# Designing a minibinder against a bacterial CopC domain-containing protein

Target, a bacterial CopC domain-containing protein: MQFMRMTGQALSIGLILSVLSVQALGHSALKGSFPAKGSELNVRPDTISLEFNGPVRLVKFELTVGGNKISTDFLAAAEPLGSYEISVGESSIGQFEADFSIIGADGHLVRDTLSFSVK

Starting minibinder: QEVEVRVNPDNRKLFYEVLAEFINIEEKEGEDEKELPYEIYVEDNDDEIILRLRPPEEDGSDEDYEKLRKAMEKFIKLFIKKFLQ

Here is the predicted structure of the unmutated complex.
């Protein structure tokens, strides 16, 4: 049962798993949002909420409706957070698209989008 | 390969404000794809903030490196402009 004893090997395995876990946490995975991706609403939202699978720095958030830019209260995050709420300025109804960028635990800047509609 | 700049953490808030504006400028220059022509990495700790620009996926050519260097010059100019305000 020497492979079961792998005390030195257990330390190595533990280190490897820690490295892999860190790398997995470094990717931008939007865990959830309001509005939900691809949803259709009857009332224009006053805020957009983004929830991530871990702390990230949100460094870009640009909102459009039918291709027209919409004002928000977004400010680039100096500190990482697991979630963000962003106030939406005046807009028409239509097809909303939020283009955003985050910096995760691995420091890599990655992009994602959130689309929803309002009728 | 890559280019980098190091920033004192006393300017952390300014760094991320400038980074946000820089990203918007650089994405507009590649508008047809809405993508950056290089990768951005940020290392942020108590001692320093390091911005790194890397070519996508391949060994950088002289042309790729020159593009990164010009992009970093834009970031530095923007940072200095905001800092002096």
């Amino acid at each position: 049962m020497q492979f079961m004893r792998m005390t030195g090997q257990a330390l190595s395995i533990g280190l490897i798993l820690s490295v892999l876990s860190v790398q997995a946490l470094g990717h931008s995975a939007l865990k959830g949002s309001f509005p939900a991706k691809g949803s259709e609403l009857n009332v224009r939202p006053d805020t957009i909420s983004l929830e991530f699978n871990g702390p990230v720095r949100l460094v870009k958030f640009e909102l459009t409706v039918g291709g027209n830019k919409i004002s928000t209260d977004f400010l680039a995050a100096a500190e990482p957070l697991g979630s963000y709420e962003i106030s939406v300025g005046e807009s028409s109804i239509g097809q909303f698209e939020a283009d955003f960028s985050i910096i995760g635990a691995d420091g890599h800047l990655v992009r994602d989008t959130l689309s929803f509609s309002v009728k | 390969q890559e280019v980098e700049v190091r920033v004192n953490p006393d300017n952390r808030k300014l760094f991320y404000e400038v980074l946000a504006e820089f990203i918007n400028i650089e994405e507009k220059e590649g508008e047809d794809e809405k993508e950056l022509p290089y990768e951005i990495y940020v290392e942020d700790n108590d001692d320093e903030i390091i911005l790194r620009l890397r070519p996508p996926e391949e060994d950088g050519s002289d042309e790729d490196y020159e593009k990164l260097r010009k992009a970093m010059e834009k970031f530095i100019k923007l940072f200095i402009k905001k800092f002096l305000q």

All structures and binding outcomes here are computed predictions, and none has been measured.

1. Are Ile23Ser and Ile40Thr likely to make the starting binder stickier toward the target? Result: No, it is predicted to be less sticky. Both isoleucines rest against the target's Leu109. In helix 1, Ser23 gives up that contact, while Thr40 in strand 2 keeps it, along with a backbone hydrogen bond. The binder shifts, and its Lys34 loses a backbone hydrogen bond to target Arg111. Polar side chains probably cover a leucine poorly, though neither mutation is tested alone. The starting design stays.

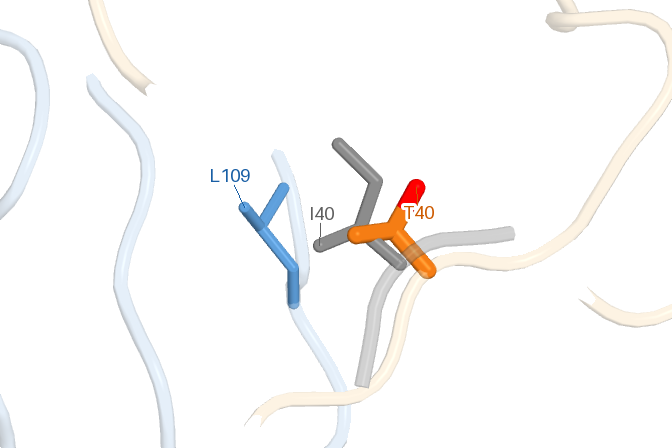
Ile40Thr beside target Leu109, with the old side chain gray, the new one orange and the target residue blue. These views use one predicted model apiece and draw its polar contacts as dashes; the discussion ignores those that don't recur across predictions.

2. Do Tyr16Phe and Ile23Lys compromise predicted binding relative to the starting design? Result: Yes, they compromise it, and both are dropped. Without its hydroxyl, residue 16 in helix 1 loses a hydrogen bond to target Arg57, and it trades contact with target Ala78 for Ile103. Lys23 reaches the target's Ser101 and Leu109, bringing a charge near a hydrophobic side chain. Either change could account for the decline.

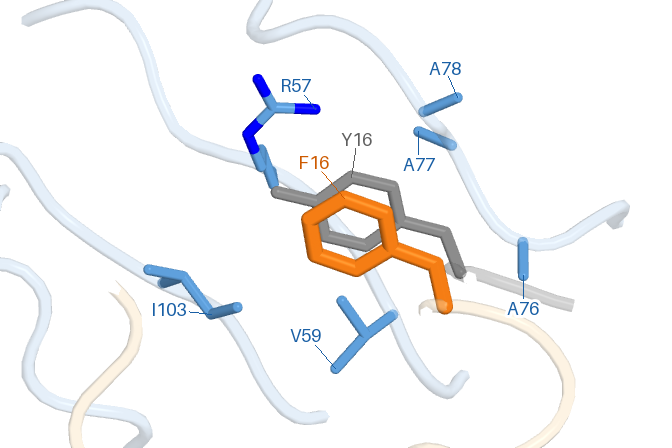
Tyr16Phe among target residues including Arg57, Ala78 and Ile103.

3. Do Ala20Gly and Gly30Ser give better predicted affinity than the starting design has? Result: Yes, the computed affinity is better, making this the best design so far. Gly20 in helix 1 only grazes target Val59, and loop residue Ser30 makes no lasting contact. The binder settles differently, however, bringing Tyr16 against target Val59 and Leu19 against target Ile103. Removing a methyl group may let the helix sit more snugly, although Ser30 could also contribute.

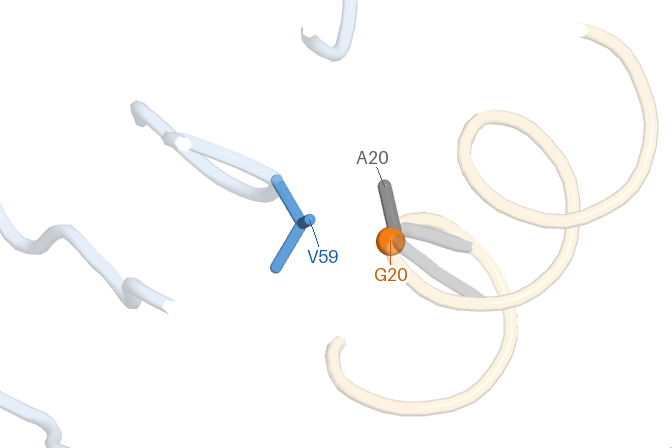
Ala20Gly near target Val59, with the old binder laid onto the new pose.

4. Could Arg12Lys and Glu33Pro boost the modelled binding? Result: No, it likely stays level, so neither is kept. In helix 1, Lys12 gains a salt bridge to target Glu79, but like the arginine it touches target Ala78 and holds a positive charge near target Arg57. Loop residue Pro33 adds a backbone hydrogen bond to target Arg111. The contacts do not explain why these additions bring no gain.

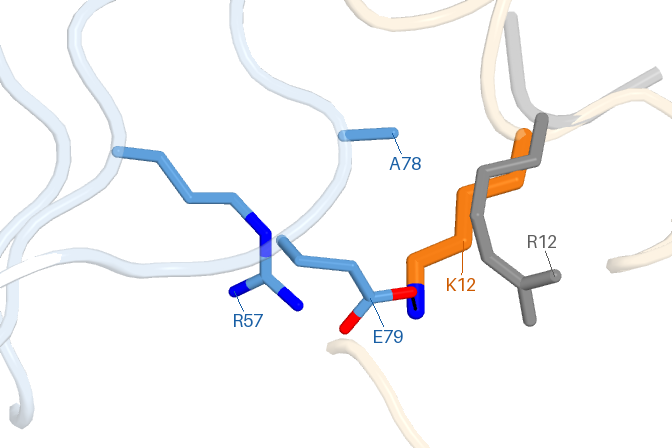
Arg12Lys with target Arg57, Ala78 and Glu79.

5. Are Lys13Phe and Tyr16Trp expected to make a better binder? Result: No, the prediction is a far worse one, and the candidate is discarded. Phe13 in helix 1 leans on target Ala78, which the lysine only brushed. Trp16 retains the tyrosine's packing partners and adds target Ile103, but the hydrogen bond to target Arg57 disappears and binder Leu19 leaves Ile103. Extra aromatic surface apparently cannot make up for those losses.

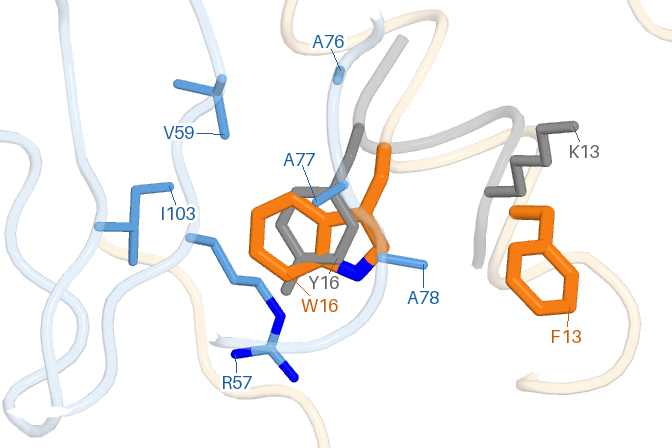
Tyr16Trp and Lys13Phe with target residues including Arg57, Val59, Ala78 and Ile103.

6. Are Val3Ile and Asp44Gly likely to make the binder stickier? Result: No, it is predicted to be less sticky, and both are dropped. Position 3 in strand 1 has no stable target contact in either form. Asp44 in strand 2 lies against target Arg57 and forms a salt bridge with it, and glycine does neither. Leaving that arginine less covered is the likelier cause.

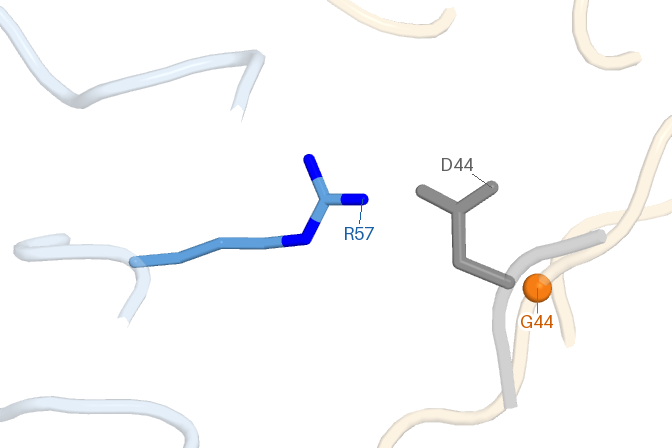
Asp44Gly beside target Arg57.

7. Do Asn24His and Lys34Ile compromise predicted binding relative to the best design so far? Result: No, the candidate matches that design without replacing it. In helix 1, Asn24 touches target Lys60, whereas His24 contacts and hydrogen bonds to target Glu62. Binder Ile23 now meets Lys60 instead. Loop residue 34 bonds to target Arg111 through its backbone, which probably explains why a very different side chain is tolerated.

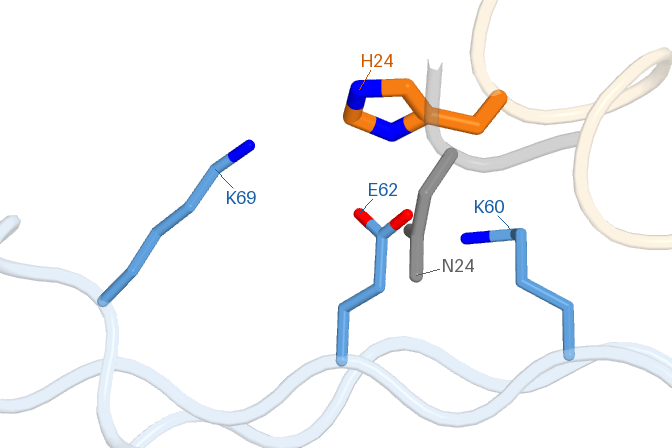
Asn24His with target Lys60, Glu62 and Lys69.

8. Do Val3Leu and Gly20Asp give better predicted affinity than the best design so far has? Result: No, the computed affinity is far poorer, so neither is kept. Leu3 picks up target Met6, while Asp20 only skims target Lys60 and forms no salt bridge. The binder moves, and its Leu19 loses target Ile103. A larger, charged residue at position 20 may undo the fit that glycine allows, though Leu3 could share the blame.

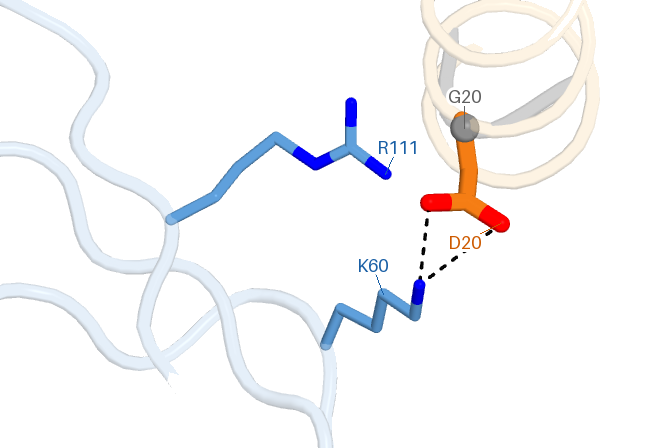
Gly20Asp with target Lys60 and Arg111, with the old binder laid onto the new pose.

9. Could Glu35Asp and Glu58Arg boost the modelled binding? Result: No, it likely stays level, and the candidate is set aside. Both mutations lie in loops. Asp35 forms a salt bridge with target Arg111, which the glutamate scarcely reached, and residue 58 has no steady partner before or after. Binder Glu27 already pairs with Arg111, so another acid may add little.

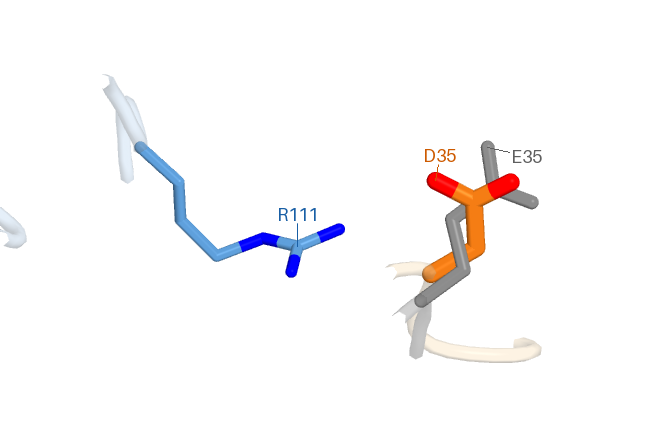
Glu35Asp beside target Arg111.

10. Are Leu19Ile and Glu58Asn expected to make a better binder? Result: No, the prediction is about the same, and neither is adopted. Residue 19 in helix 1 moves from the target's Ile103 to its Val59, while binder Tyr16 takes up contact with Ile103. This looks like an even exchange within one hydrophobic patch. Asn58 makes no lasting contact.

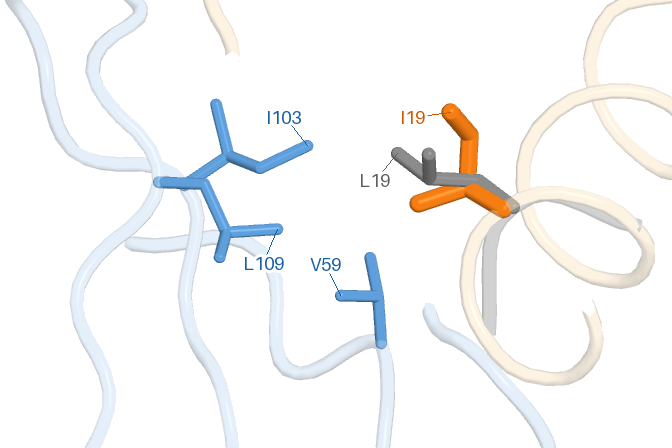
Leu19Ile with target Val59, Ile103 and Leu109.

11. Are Leu36Phe and Asp44Ser likely to make the binder stickier? Result: No, it is predicted to be far less sticky, and both are dropped. Loop residue Phe36 presses on target Arg111, which the leucine touched only lightly. Ser44 loses the salt bridge and nearly all contact with target Arg57. That echoes Asp44Gly, but the bulky phenylalanine may also contribute as the binder shifts.

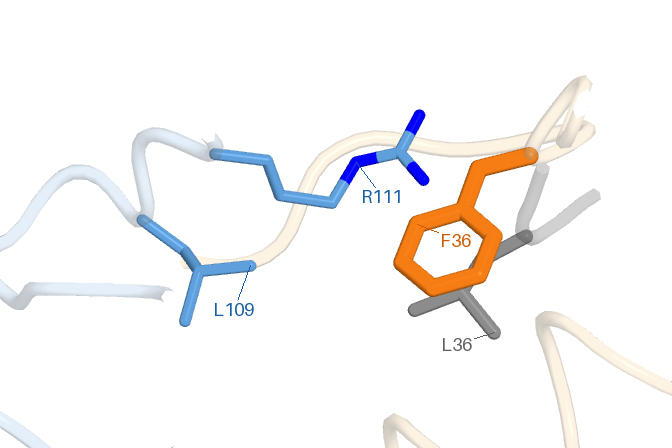
Leu36Phe with target Leu109 and Arg111.

12. Do Lys13Gln and Asn24Ser compromise predicted binding? Result: No, they improve it, and this becomes the best design so far. Where Lys13 merely brushed target Ala78, Gln13 rests on it and hydrogen bonds to the backbone of target Ala76. Ser24 exchanges contact with target Lys60 for a hydrogen bond to target Glu62. Binder Glu17 and Ile23 also gain target Leu75 and Lys60, respectively. Since His24 reached Glu62 without benefit, Gln13 may matter more, but neither mutation is isolated.

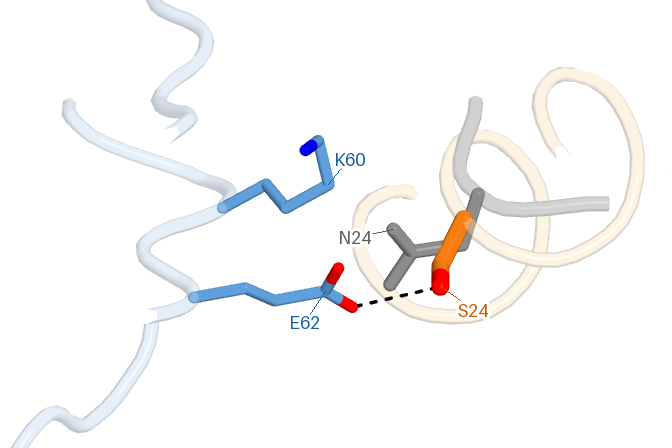
Asn24Ser with target Lys60 and Glu62.

13. Do Tyr38Phe and Leu53Ile give better predicted affinity than the best design so far has? Result: No, the computed affinity is about equal, so neither is kept. Position 38 in a loop and position 53 in strand 3 have no stable target contact before or after. Such conservative changes plausibly leave the binding surface much as it was.

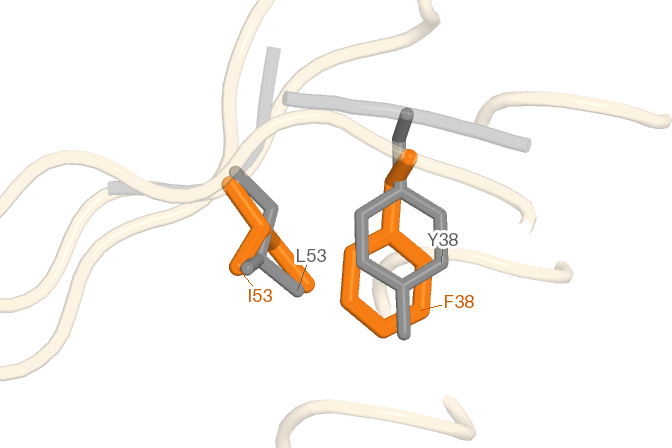
Tyr38Phe and Leu53Ile, with no target residue close enough to draw.

14. Could Arg12Lys and Glu39Asp boost the modelled binding? Result: No, it likely stays level, and the candidate is set aside. Lys12 again adds a salt bridge to target Glu79 while remaining near the like charge of target Arg57. Residue 39 in strand 2 has no steady partner in either form. The new bridge seems worth little, perhaps because water competes for both charges.

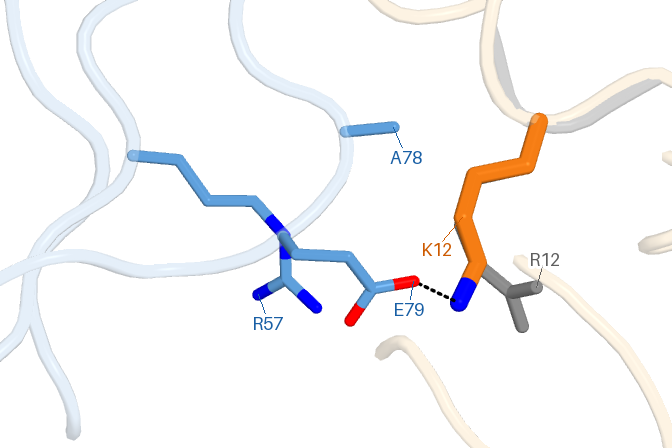
Arg12Lys with target Arg57, Ala78 and Glu79, with the old binder laid onto the new pose.

15. Are Ile23Val and Lys81Glu expected to make a better binder? Result: No, the prediction is essentially no different, and neither is adopted. Val23 preserves the isoleucine's contacts with target Lys60 and Leu109, and residue 81 in helix 2 stays out of steady contact. Set against the poorer candidates carrying serine or lysine, this suggests that position 23 favors a hydrophobic side chain, with some latitude in size.

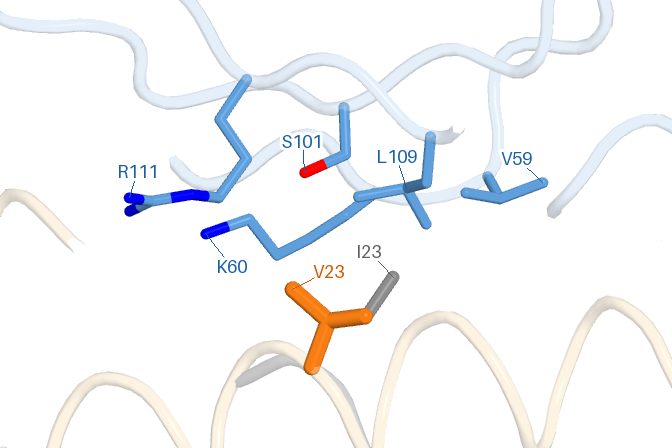
Ile23Val among target residues including Lys60 and Leu109.

16. Are Tyr16Lys and Glu35Phe likely to make the binder stickier? Result: No, it is predicted to be far less sticky, and both are dropped. Lys16 keeps target Ala78 but loses target Val59 and Arg57, including the hydrogen bond. Phe35 only grazes target Leu109. The binder shifts, and its Gln13 no longer bonds to target Ala76. A flexible, positive side chain is probably a poor substitute for a ring lying against an arginine.

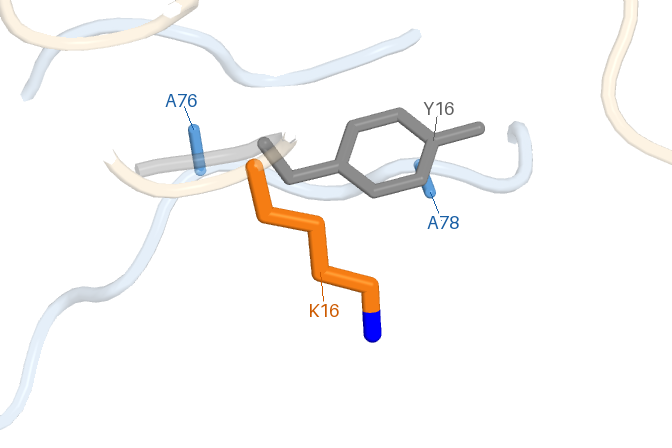
Tyr16Lys with target Ala76 and Ala78, with the old binder laid onto the new pose.

17. Do Arg12Lys and Asp44Pro compromise predicted binding relative to the best design so far? Result: No, the candidate matches that design, which stays in place. Pro44 loses the salt bridge to target Arg57 but, unlike glycine or serine, still sits against it. Contact may therefore matter more than charge here. Lys12 again bridges to target Glu79 and might compensate, although it brought no evident gain earlier.

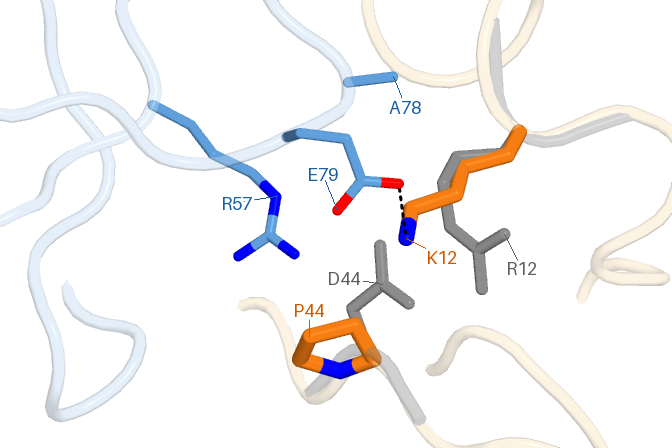
Arg12Lys and Asp44Pro with target Arg57, Ala78 and Glu79, with the old binder laid onto the new pose.

18. Do Glu27His and Tyr41Leu give better predicted affinity than the best design so far has? Result: No, the computed affinity is about equal, so neither is kept. In helix 1, His27 gives up salt bridges to target Lys60 and Arg111, but still touches Arg111 and hydrogen bonds to it. In strand 2, Leu41 retains target His108 while losing target Gly107. These partial replacements appear to suffice.

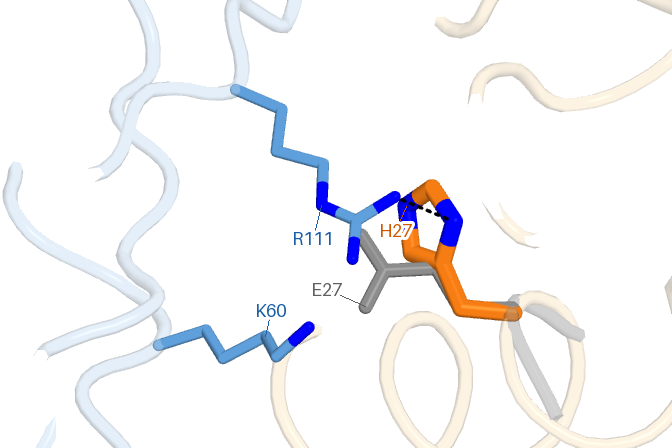
Glu27His with target Lys60 and Arg111, with the old binder laid onto the new pose.

19. Could Tyr16Asn and Asp44Ser boost the modelled binding? Result: No, they are predicted to reduce it greatly, and both are dropped. Asn16 touches target Ala76 in place of Arg57, Val59 and Ala78, while Ser44 hardly reaches target Arg57. That arginine loses a hydrogen bond, a salt bridge and packing from both positions at once, which probably explains the decline.

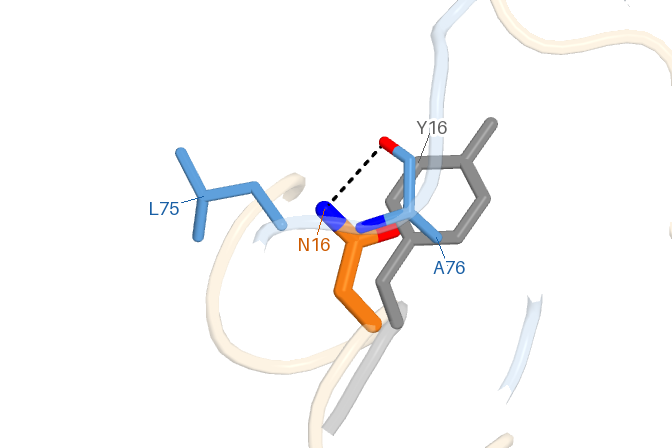
Tyr16Asn with target Leu75 and Ala76, with the old binder laid onto the new pose.

The best design overall is candidate 12, which carries Lys13Gln, Ala20Gly, Asn24Ser and Gly30Ser. It is predicted to bind far better than the starting design, and its interface is modelled with confidence.

Final minibinder: QEVEVRVNPDNRQLFYEVLGEFISIEEKESEDEKELPYEIYVEDNDDEIILRLRPPEEDGSDEDYEKLRKAMEKFIKLFIKKFLQ

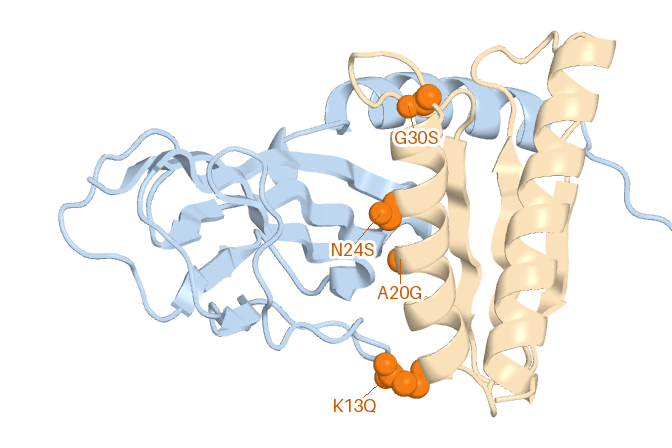
The final complex, with the target pale blue, the binder pale orange and the side chains that differ from the start as orange spheres.

The predictions favor a binder that engages target Arg57 from two positions. Binder Tyr16 supplies a hydrogen bond and a ring that also covers target Val59 and Ala78. Every candidate replacing it fares worse, though each carries a second mutation. Position 44 suits a side chain that stays against Arg57, such as aspartate or proline.

They also favor hydrophobic residues at binder positions 19 and 23, over the target's Val59, Ile103 and Leu109. Alongside, binder Ile40 and Val42 add packing and form backbone hydrogen bonds with target Leu109 and Gly107. The improved designs have glycine at 20, introduced with Ser30, and the best adds neutral polar residues at 13 and 24 that reach target Ala76 and Glu62. Either glutamate or histidine at 27 can engage target Arg111.

The predictions argue against replacing Tyr16, and against serine or lysine at 23, aspartate at 20, and glycine or serine at 44. Extra salt bridges to target Glu79 or Arg111 bring no predicted gain.